User: What surface does this minibinder cover on its target, a nitroreductase family deazaflavin-dependent oxidoreductase from Actinomycetes?

Target: MTVVDIRETNRRVIEQFRAGGEVEGMHRERLALLTTTGRLSGEPRTVPMMVHRDGERWLVVASNIGAPHHPDWYLNLEADSRVRVEVDGRSFDAEALPLLGADYVRTWTELEKEYPFLADHQAKARQARRVIPIVELSEED

Starting binder: MVTIELPDELVEKFEKKSGIFAKAYIIQAAAQSLLSKEDGPPPTPEEVKEFQKLMIKSIEDFLKQ

Here is the predicted structure of the unmutated complex.
Amino acid sequence: MTVVDIRETNRRVIEQFRAGGEVEGMHRERLALLTTTGRLSGEPRTVPMMVHRDGERWLVVASNIGAPHHPDWYLNLEADSRVRVEVDGRSFDAEALPLLGADYVRTWTELEKEYPFLADHQAKARQARRVIPIVELSEED
Amino acid sequence: MVTIELPDELVEKFEKKSGIFAKAYIIQAAAQSLLSKEDGPPPTPEEVKEFQKLMIKSIEDFLKQ
């Protein structure tokens, strides 16, 4: 059996990522920490997630494994688009911008090639009338 | 303690087909649904078991494609 302690592993991932070294069992270059403002509490909420580099854009995907509801971090950034991003050895403030229209469609097609499980997630989400968001993290100057 | 268990063979097949570590997939899913609830209590043992079932189902469905 493969056993994962979810809370301890999540804590360790964040600690290891911020320390700047190897993140055990993960590819650091595909990882980011996203901090949103809790839409109910007003408190910062930090979540590790896979991040995709598309040219000069940083993208995150709110797949929630195809569940019928958006993840809380997406709902938070929908309510307040100002976020903090830790990625690629940098930490910066960003505006979270969901992709729309043709840009969304093109980008989703490319993401499915790299992460084939996203096709299954989107099919499941659409059964619940949810379209999985792709969010650009646009660094603020 | 919030622990899930997956069959080793399922994990190995997932990693081979997807090209990513199963741990990364699991933690990202957990962070989105189980650990970061804005206004709820910590996950109950029942919620953890349901998450485990969903993870197994998710991987099985992907492997069938």
């Amino acid at each position: 059996m493969t056993v994962v302690d979810i809370r301890e592993t999540n804590r360790r991932v964040i600690e290891q990522f911020r320390a700047g070294g190897e993140v055990e069992g993960m590819h650091r270059e595909r990882l980011a920490l996203l901090t949103t403002t809790g839409r109910l509490s007003g408190e910062p909420r930090t979540v590790p997630m896979m991040v995709h580099r598309d040219g000069e854009r940083w993208l995150v995907v709110a797949s929630n494994i195809g569940a019928p509801h958006h993840p809380d971090w997406y709902l938070n950034l929908e309510a307040d688009s100002r976020v903090r991003v830790e990625v690629d050895g940098r930490s910066f403030d960003a505006e979270a911008l969901p992709l729309l229209g043709a840009d969304y469609v093109r980008t989703w097609t490319e993401l499915e090639k790299e992460y084939p499980f996203l096709a299954d997630h989107q099919a499941k989400a659409r059964q619940a009338r949810r379209v999985i968001p792709i969010v650009e993290l646009s660094e603020e100057d | 303690m919030v622990t899930i268990e997956l069959p080793d063979e399922l994990v190995e097949k997932f990693e081979k087909k997807s090209g990513i570590f199963a741990k990364a997939y699991i933690i990202q899913a957990a962070a989105q649904s189980l650990l970061s609830k804005e206004d709820g209590p910590p996950p109950t043992p029942e919620e953890v078991k349901e998450f485990q079932k969903l993870m197994i189902k998710s991987i099985e469905d992907f492997l069938k494609q």

Reply: It covers the target's N-terminal strand and the following helix around I6, a central patch including M26, M50, N64 and W73, a polar edge near R45, and a helix bearing F117. The binder pairs its own first strand with the target's and lays its second helix across the middle. All structures and binding effects here come from models, and experiments might show otherwise.

User: What happens with I4L and F21S?

Reply: Predicted binding is essentially unchanged, so the starting binder remains the parent sequence. In the binder's strand, L4 preserves isoleucine's backbone pairing with target V4 and its contact with target I6. The small loop residue S21 gives up phenylalanine's contacts with target G25, M26 and H27, which seem dispensable.

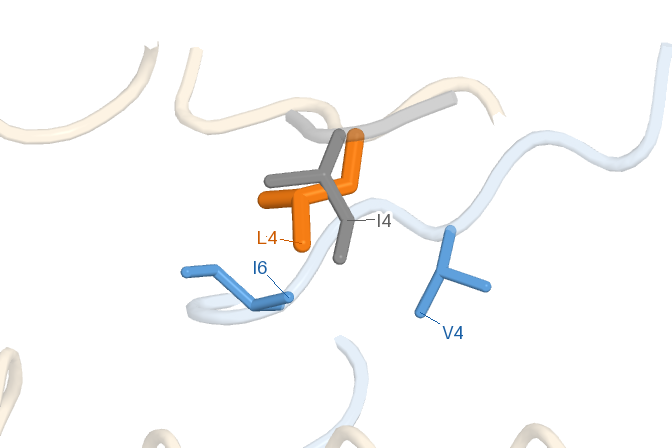
I4L beside target V4 and I6, with the old side chain gray, the new one orange and target residues blue. Only one of the repeated predictions is pictured each time, with dashes for its possible hydrogen bonds; some don't hold up in repeat predictions, and the text doesn't count them.

User: And V2S with I20V?

Reply: This mutant is predicted to boost binding greatly, and it becomes the parent sequence. Near the binder's N-terminus, S2 keeps the backbone hydrogen bond to target I6 and adds a bond to target D5, which valine's side chain cannot make. The loop residue V20 touches target M50, Y115 and F117 as isoleucine does. The new bond is a plausible cause, though neither substitution is tested alone.

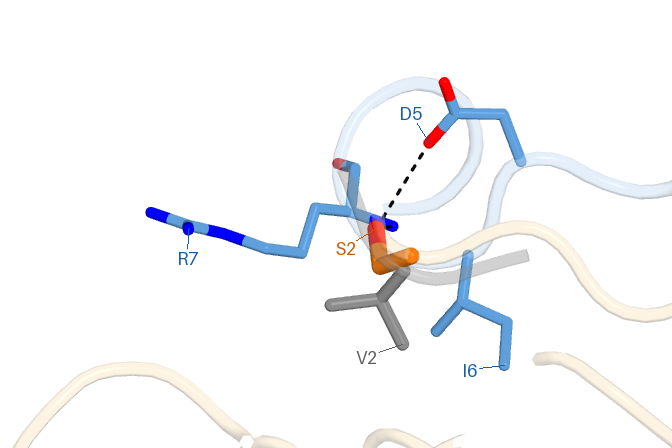
V2S with target D5, I6 and R7.

User: How about T3V, V20I, F21P and Q32E?

Reply: They have little effect on predicted binding, and the parent sequence stays. On the second helix, E32 retains glutamine's bond to the target N64 backbone and adds one to target W73, while binder V3 gains contact with target D5. However, binder I20 loses target M50, P21 reaches only target H27, and S2 no longer bonds to target D5. Gains and losses may cancel.

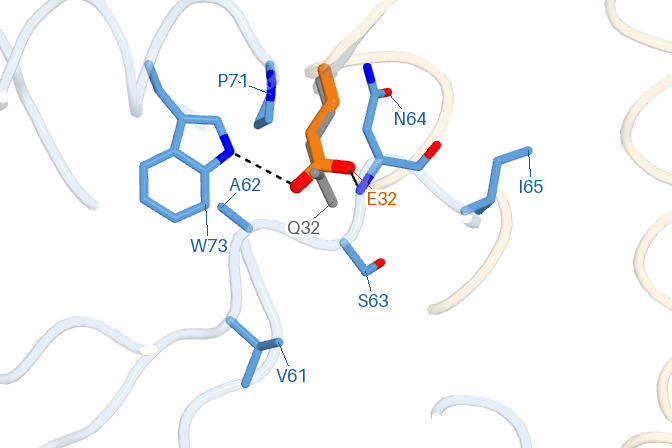
Q32E among target residues including N64, P71 and W73.

User: What if Q32E comes with A31N?

Reply: The pair is predicted to boost binding, and both enter the parent sequence. Where alanine touches target P48, binder N31 meets target V47 and hydrogen bonds to target N10. Binder E32 again accepts a bond from the ring NH of target W73. These neighboring helix positions seem to suit polar groups with partners in reach, although their separate shares are uncertain.

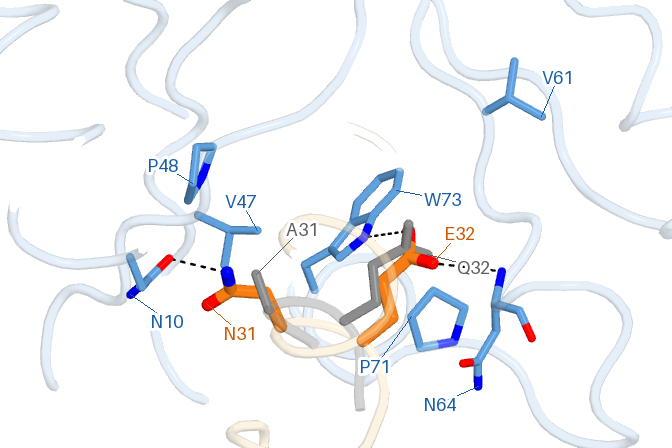
Q32E and A31N near target N10, V47, N64 and W73.

User: What do S2V, P7D, E32M and K37N do?

Reply: They are predicted to diminish binding sharply and are dropped. Binder V2 forfeits serine's bonds to target D5 and the R7 backbone. M32 still fills the space by target N64, P71 and W73, but without glutamate's hydrogen bonds. Binder positions 7 and 37 are peripheral before and after, so the missing polar contacts are the likelier explanation.

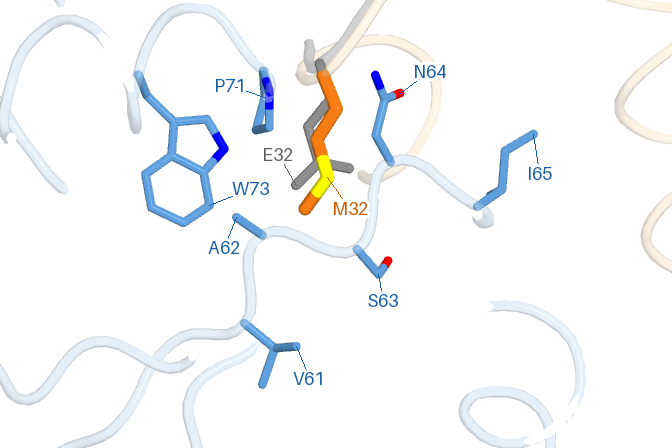
E32M with target A62, N64, P71 and W73.

User: Do K23M and K37R matter?

Reply: Predicted binding hardly moves, and neither is kept. On the second helix, M23 stays against target T9 and trades target M26 for V4, so methionine apparently stands in for lysine's long hydrocarbon stem. Binder R37, like lysine, only grazes target R45 and D72.

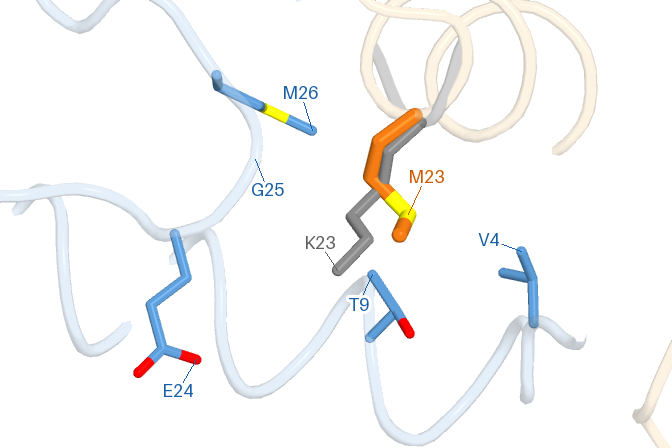
K23M near target V4, T9 and M26.

User: What about I4K, E5T, E38K and M55K?

Reply: A large drop in binding is predicted, so the parent sequence stands. The model cannot place this mutant reliably, leaving its contacts unknown. In the parent, the binder's loop residue E38 forms a salt bridge with target R45 and bonds to target S41, and lysine could be repelled there. Binder I4, E5 and M55 normally touch target I6, V3 and I65, respectively, so several losses could contribute.

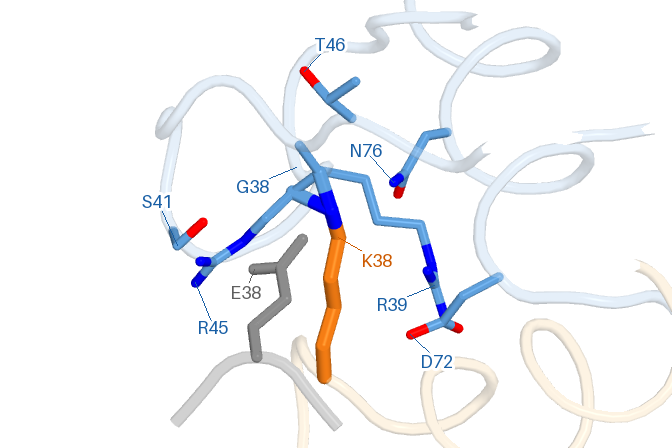
E38K and the target region around S41, R45 and D72.

User: How does F21P fare with S36D?

Reply: Binding is predicted to stay level, so the pair is set aside. Binder P21 keeps phenylalanine's contacts with target M26 and H27 but not G25. In the loop after the second helix, D36 gains a salt bridge with target R45 while losing serine's bond to target D72 and the backbone bond to R45. That may be an even exchange.

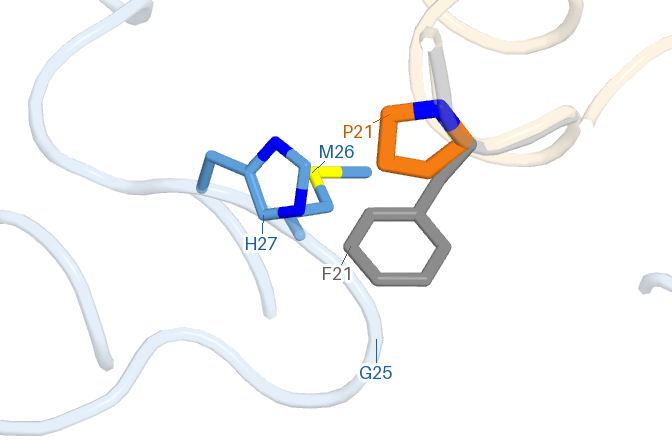
F21P beside target G25, M26 and H27.

User: And T3V, F21P, S33Q and S36D together?

Reply: These are predicted to boost binding, and all four join the parent sequence. Binder S33 scarcely reaches target N64, whereas the longer Q33 bonds to its backbone and side chain and touches target I65. Binder V3 settles against target D5, P21 meets M26 and H27, and D36 pairs with R45. Since the previous mutant is neutral, the gain probably involves Q33 or V3, with Q33's hydrogen bonds the more suggestive evidence.

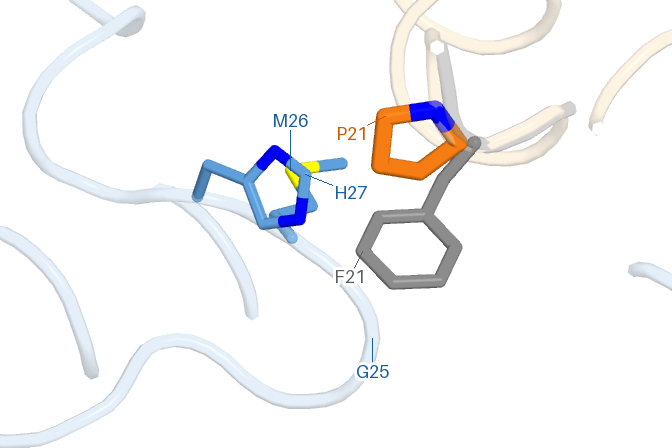
F21P in this mutant, with target G25, M26 and H27.

User: What follows from I4H, P21H, E32V and L35S?

Reply: Together they are predicted to diminish binding severely, and none is retained. Binder H4 loses the strand pairing with target V4, and S2 also lets go. V32 cannot reproduce glutamate's bonds to target N64 and W73, while S35, at the helix end, loses leucine's fit against target I6, R7 and N10. A new bond from binder H21 to target H27 evidently does not compensate.

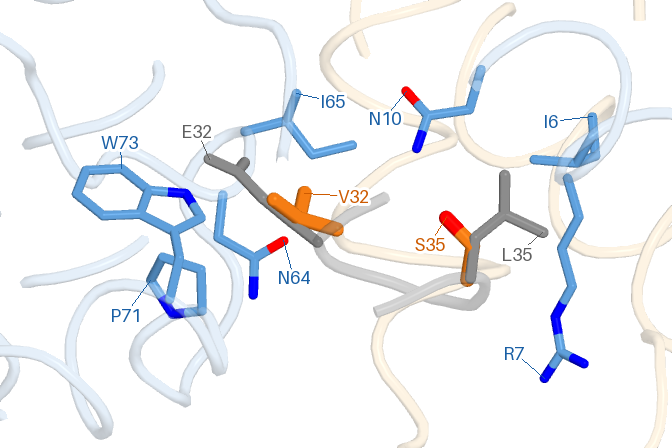
E32V and L35S with target I6, R7, N10, N64 and W73.

User: What of D8I, K37D, S58D and F62V?

Reply: This combination is predicted to diminish binding and is discarded. On the first helix, I8 loses aspartate's bonds to target M1 and T2. On the third, D58 replaces a marginal serine and bonds to target H121, but sits near the like-charged D120, while V62 keeps target F117 and loses P116. Repulsion and poorer packing might outweigh binder D37's new salt bridge with target R45.

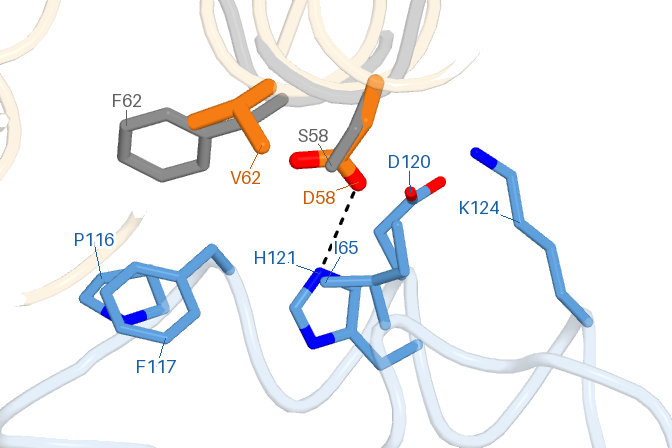
S58D and F62V near target P116, F117, D120 and H121.

User: Is anything different with V3Q and F14L?

Reply: The binding prediction is much the same, and the parent sequence carries on. Binder Q3 keeps valine's contact with target D5 and also reaches target V3. On the first helix, L14 loses phenylalanine's contact with target F117, perhaps tolerably because other binder residues surround that ring.

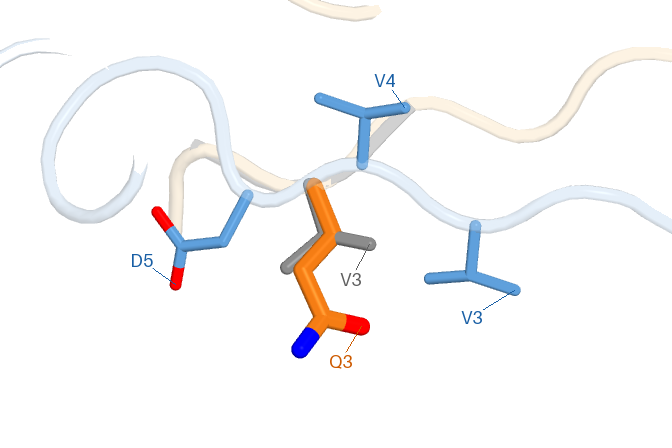
V3Q alongside target V3, V4 and D5.

User: How about I4L, I26L, L35M and F51Y?

Reply: The four are predicted to diminish binding, so they are left behind. Binder L4 again preserves isoleucine's contacts, but L26 draws back from target V4, M35 keeps target I6 while losing R7 and N10, and Y51 leaves I6. Although chemically mild, these substitutions appear to loosen the hydrophobic fit around the target's N-terminal segment.

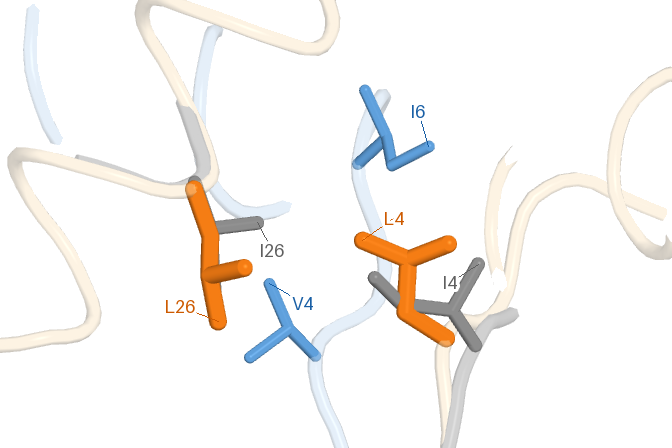
I4L and I26L with target V4 and I6.

User: And Q28M with N31S?

Reply: This mutant is also predicted to diminish binding and is not adopted. Midway along the second helix, M28 still touches target M49 and M50 and adds P48, but lacks glutamine's bond to the M50 backbone. The shorter binder S31 still bonds to target N10 but misses V47. Either loss could matter, and extra hydrophobic contact does not seem to repay them.

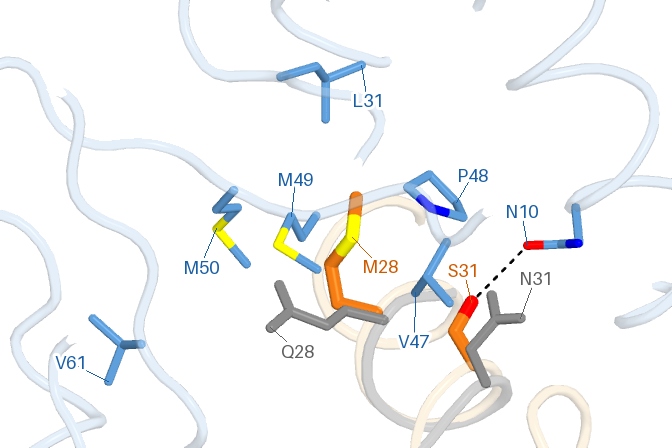
Q28M and N31S near target N10, V47, P48, M49 and M50.

User: What do D8G and F62Y change?

Reply: They leave predicted binding about where it is, and the parent sequence remains. Binder Y62 lies against target P116 and F117 just as phenylalanine does. G8 abandons aspartate's bonds to target M1 and T2, which suggests that losing those bonds is not the main problem in the D8I mutant.

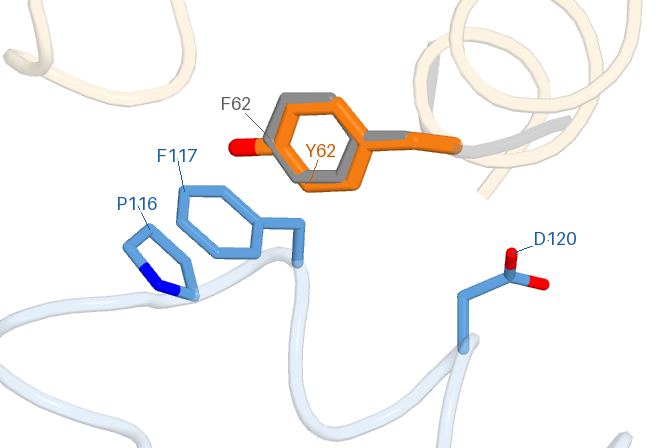
F62Y beside target P116, F117 and D120.

User: What about V20A and L35D?

Reply: They are predicted to diminish binding, and neither is carried forward. Binder A20 appears too short to maintain valine's contacts with target Y115 and F117. D35 gives up leucine's contacts with target I6, R7 and N10 and brings a negative charge near target D72. Both remove hydrophobic contact, so the cost cannot be assigned to one.

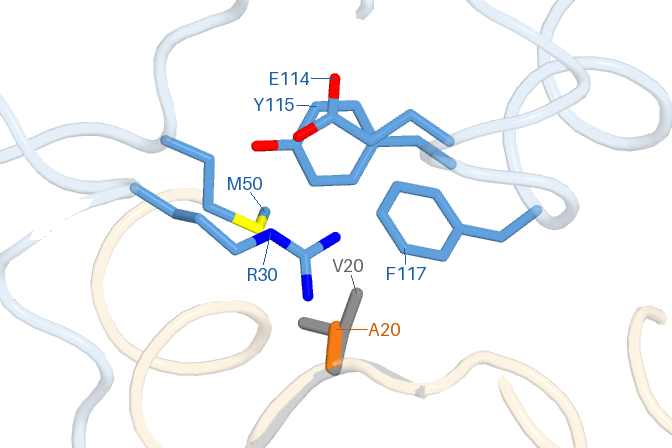
V20A with target R30, Y115 and F117.

User: How do S2G, L6G, F14M and A24R fare?

Reply: Predicted binding falls steeply, and the parent sequence is retained. Binder G2 and L6's replacement, G6, lose their backbone bonds to target I6 and T2, plausibly because flexible glycines favor strands poorly. Binder M14 still touches target F117. R24 extends beyond alanine's site at target M26 and M50 toward L31 and P48, and its bulk may contribute to an accompanying shift in the binder's position.

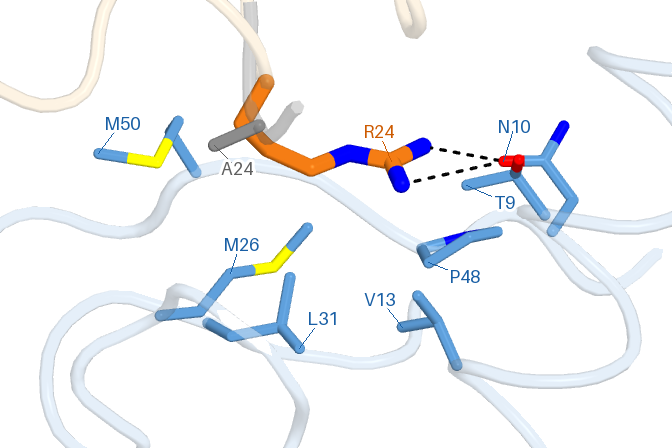
A24R among target M26, L31, P48 and M50.

User: What happens with I4Y, Q33F, S58K and F62W?

Reply: This set is predicted to diminish binding greatly and is dropped. Binder Y4 keeps the strand pairing but loses target I6. F33 touches target I65 and A67, yet its ring cannot make glutamine's side-chain bonds to N64. Binder K58 gains a bond to the target I65 backbone, and W62 retains P116 and F117. The losses at positions 4 and 33 are plausible causes, though they may not explain so large a drop.

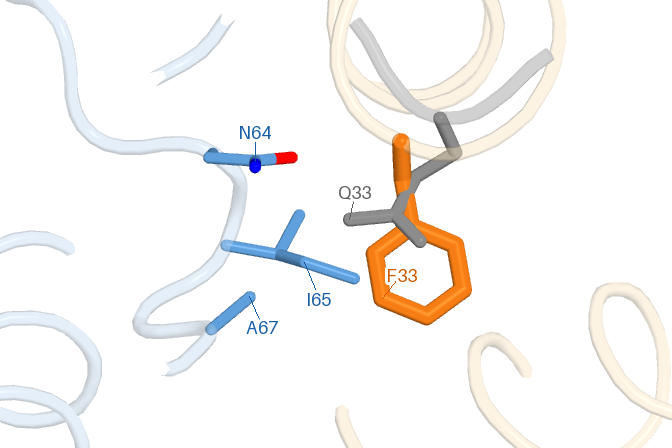
Q33F next to target N64, I65 and A67.

User: And I4T, E5K, A24S and F51Q?

Reply: They are predicted to diminish binding, so the parent sequence holds. Binder T4 loses its pairing with target V4 and contact with I6, and K5 touches target M1 where glutamate touches V3. Binder S24 keeps target M50 but not M26, and Q51 leaves I6. Polar replacements seem to undo the hydrophobic cover on target I6 and disturb the strand.

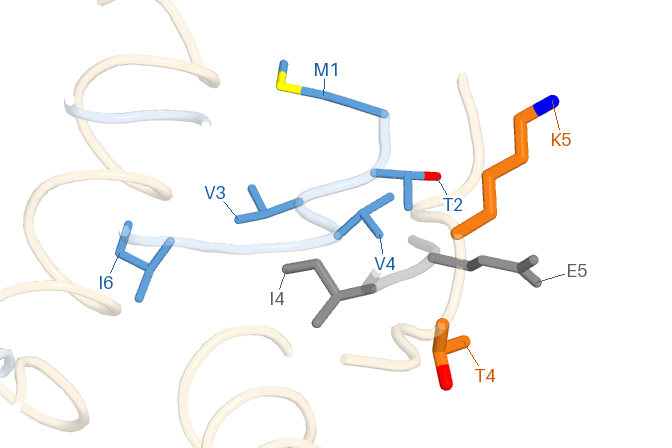
I4T and E5K along target M1, T2, V3, V4 and I6.

User: Which design comes out best overall?

Reply: It is the current parent sequence, carrying V2S, T3V, I20V, F21P, A31N, Q32E, S33Q and S36D. Its modelled interface is confident, and it is predicted to bind far better than the starting binder.

Final binder: MSVIELPDELVEKFEKKSGVPAKAYIIQAANEQLLDKEDGPPPTPEEVKEFQKLMIKSIEDFLKQ

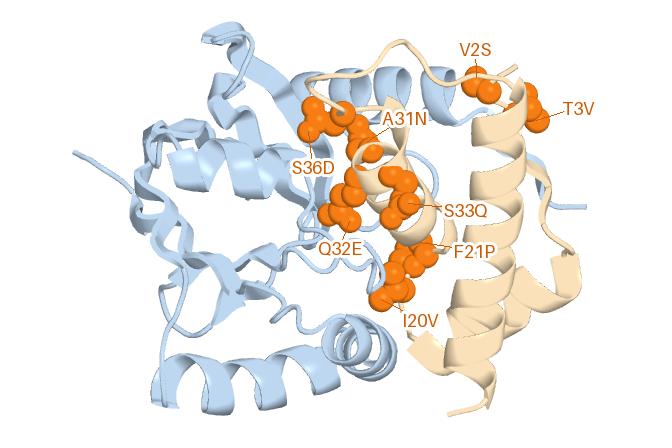
The final complex, with the target pale blue, the binder pale orange and side chains that differ from the start as orange spheres.

User: So what does this target want from a binder?

Reply: The predictions favor an intact strand through binder positions 2 to 6, with serine at 2 to reach target D5 and isoleucine or leucine at 4. They favor hydrophobic binder I26, L35 and F51 around target V4 and I6, and valine or isoleucine at 20 and phenylalanine or tyrosine at 62 near target F117. The second helix does best with hydrogen-bonding side chains: Q28 for the target M50 backbone, N31 for N10, E32 for N64 and W73, and Q33 for N64. Acidic binder E38 complements target R45.

Binder positions 3, 8, 14, 21 and 23 look more tolerant. Because substitutions come in groups, individual effects remain inferences, but the predictions argue against glycines in the strand, polar residues at 4 or 35, bulk at 24, nonpolar replacements at 28, 32 or 33, lysine at 38, and acid at 58 beside target D120.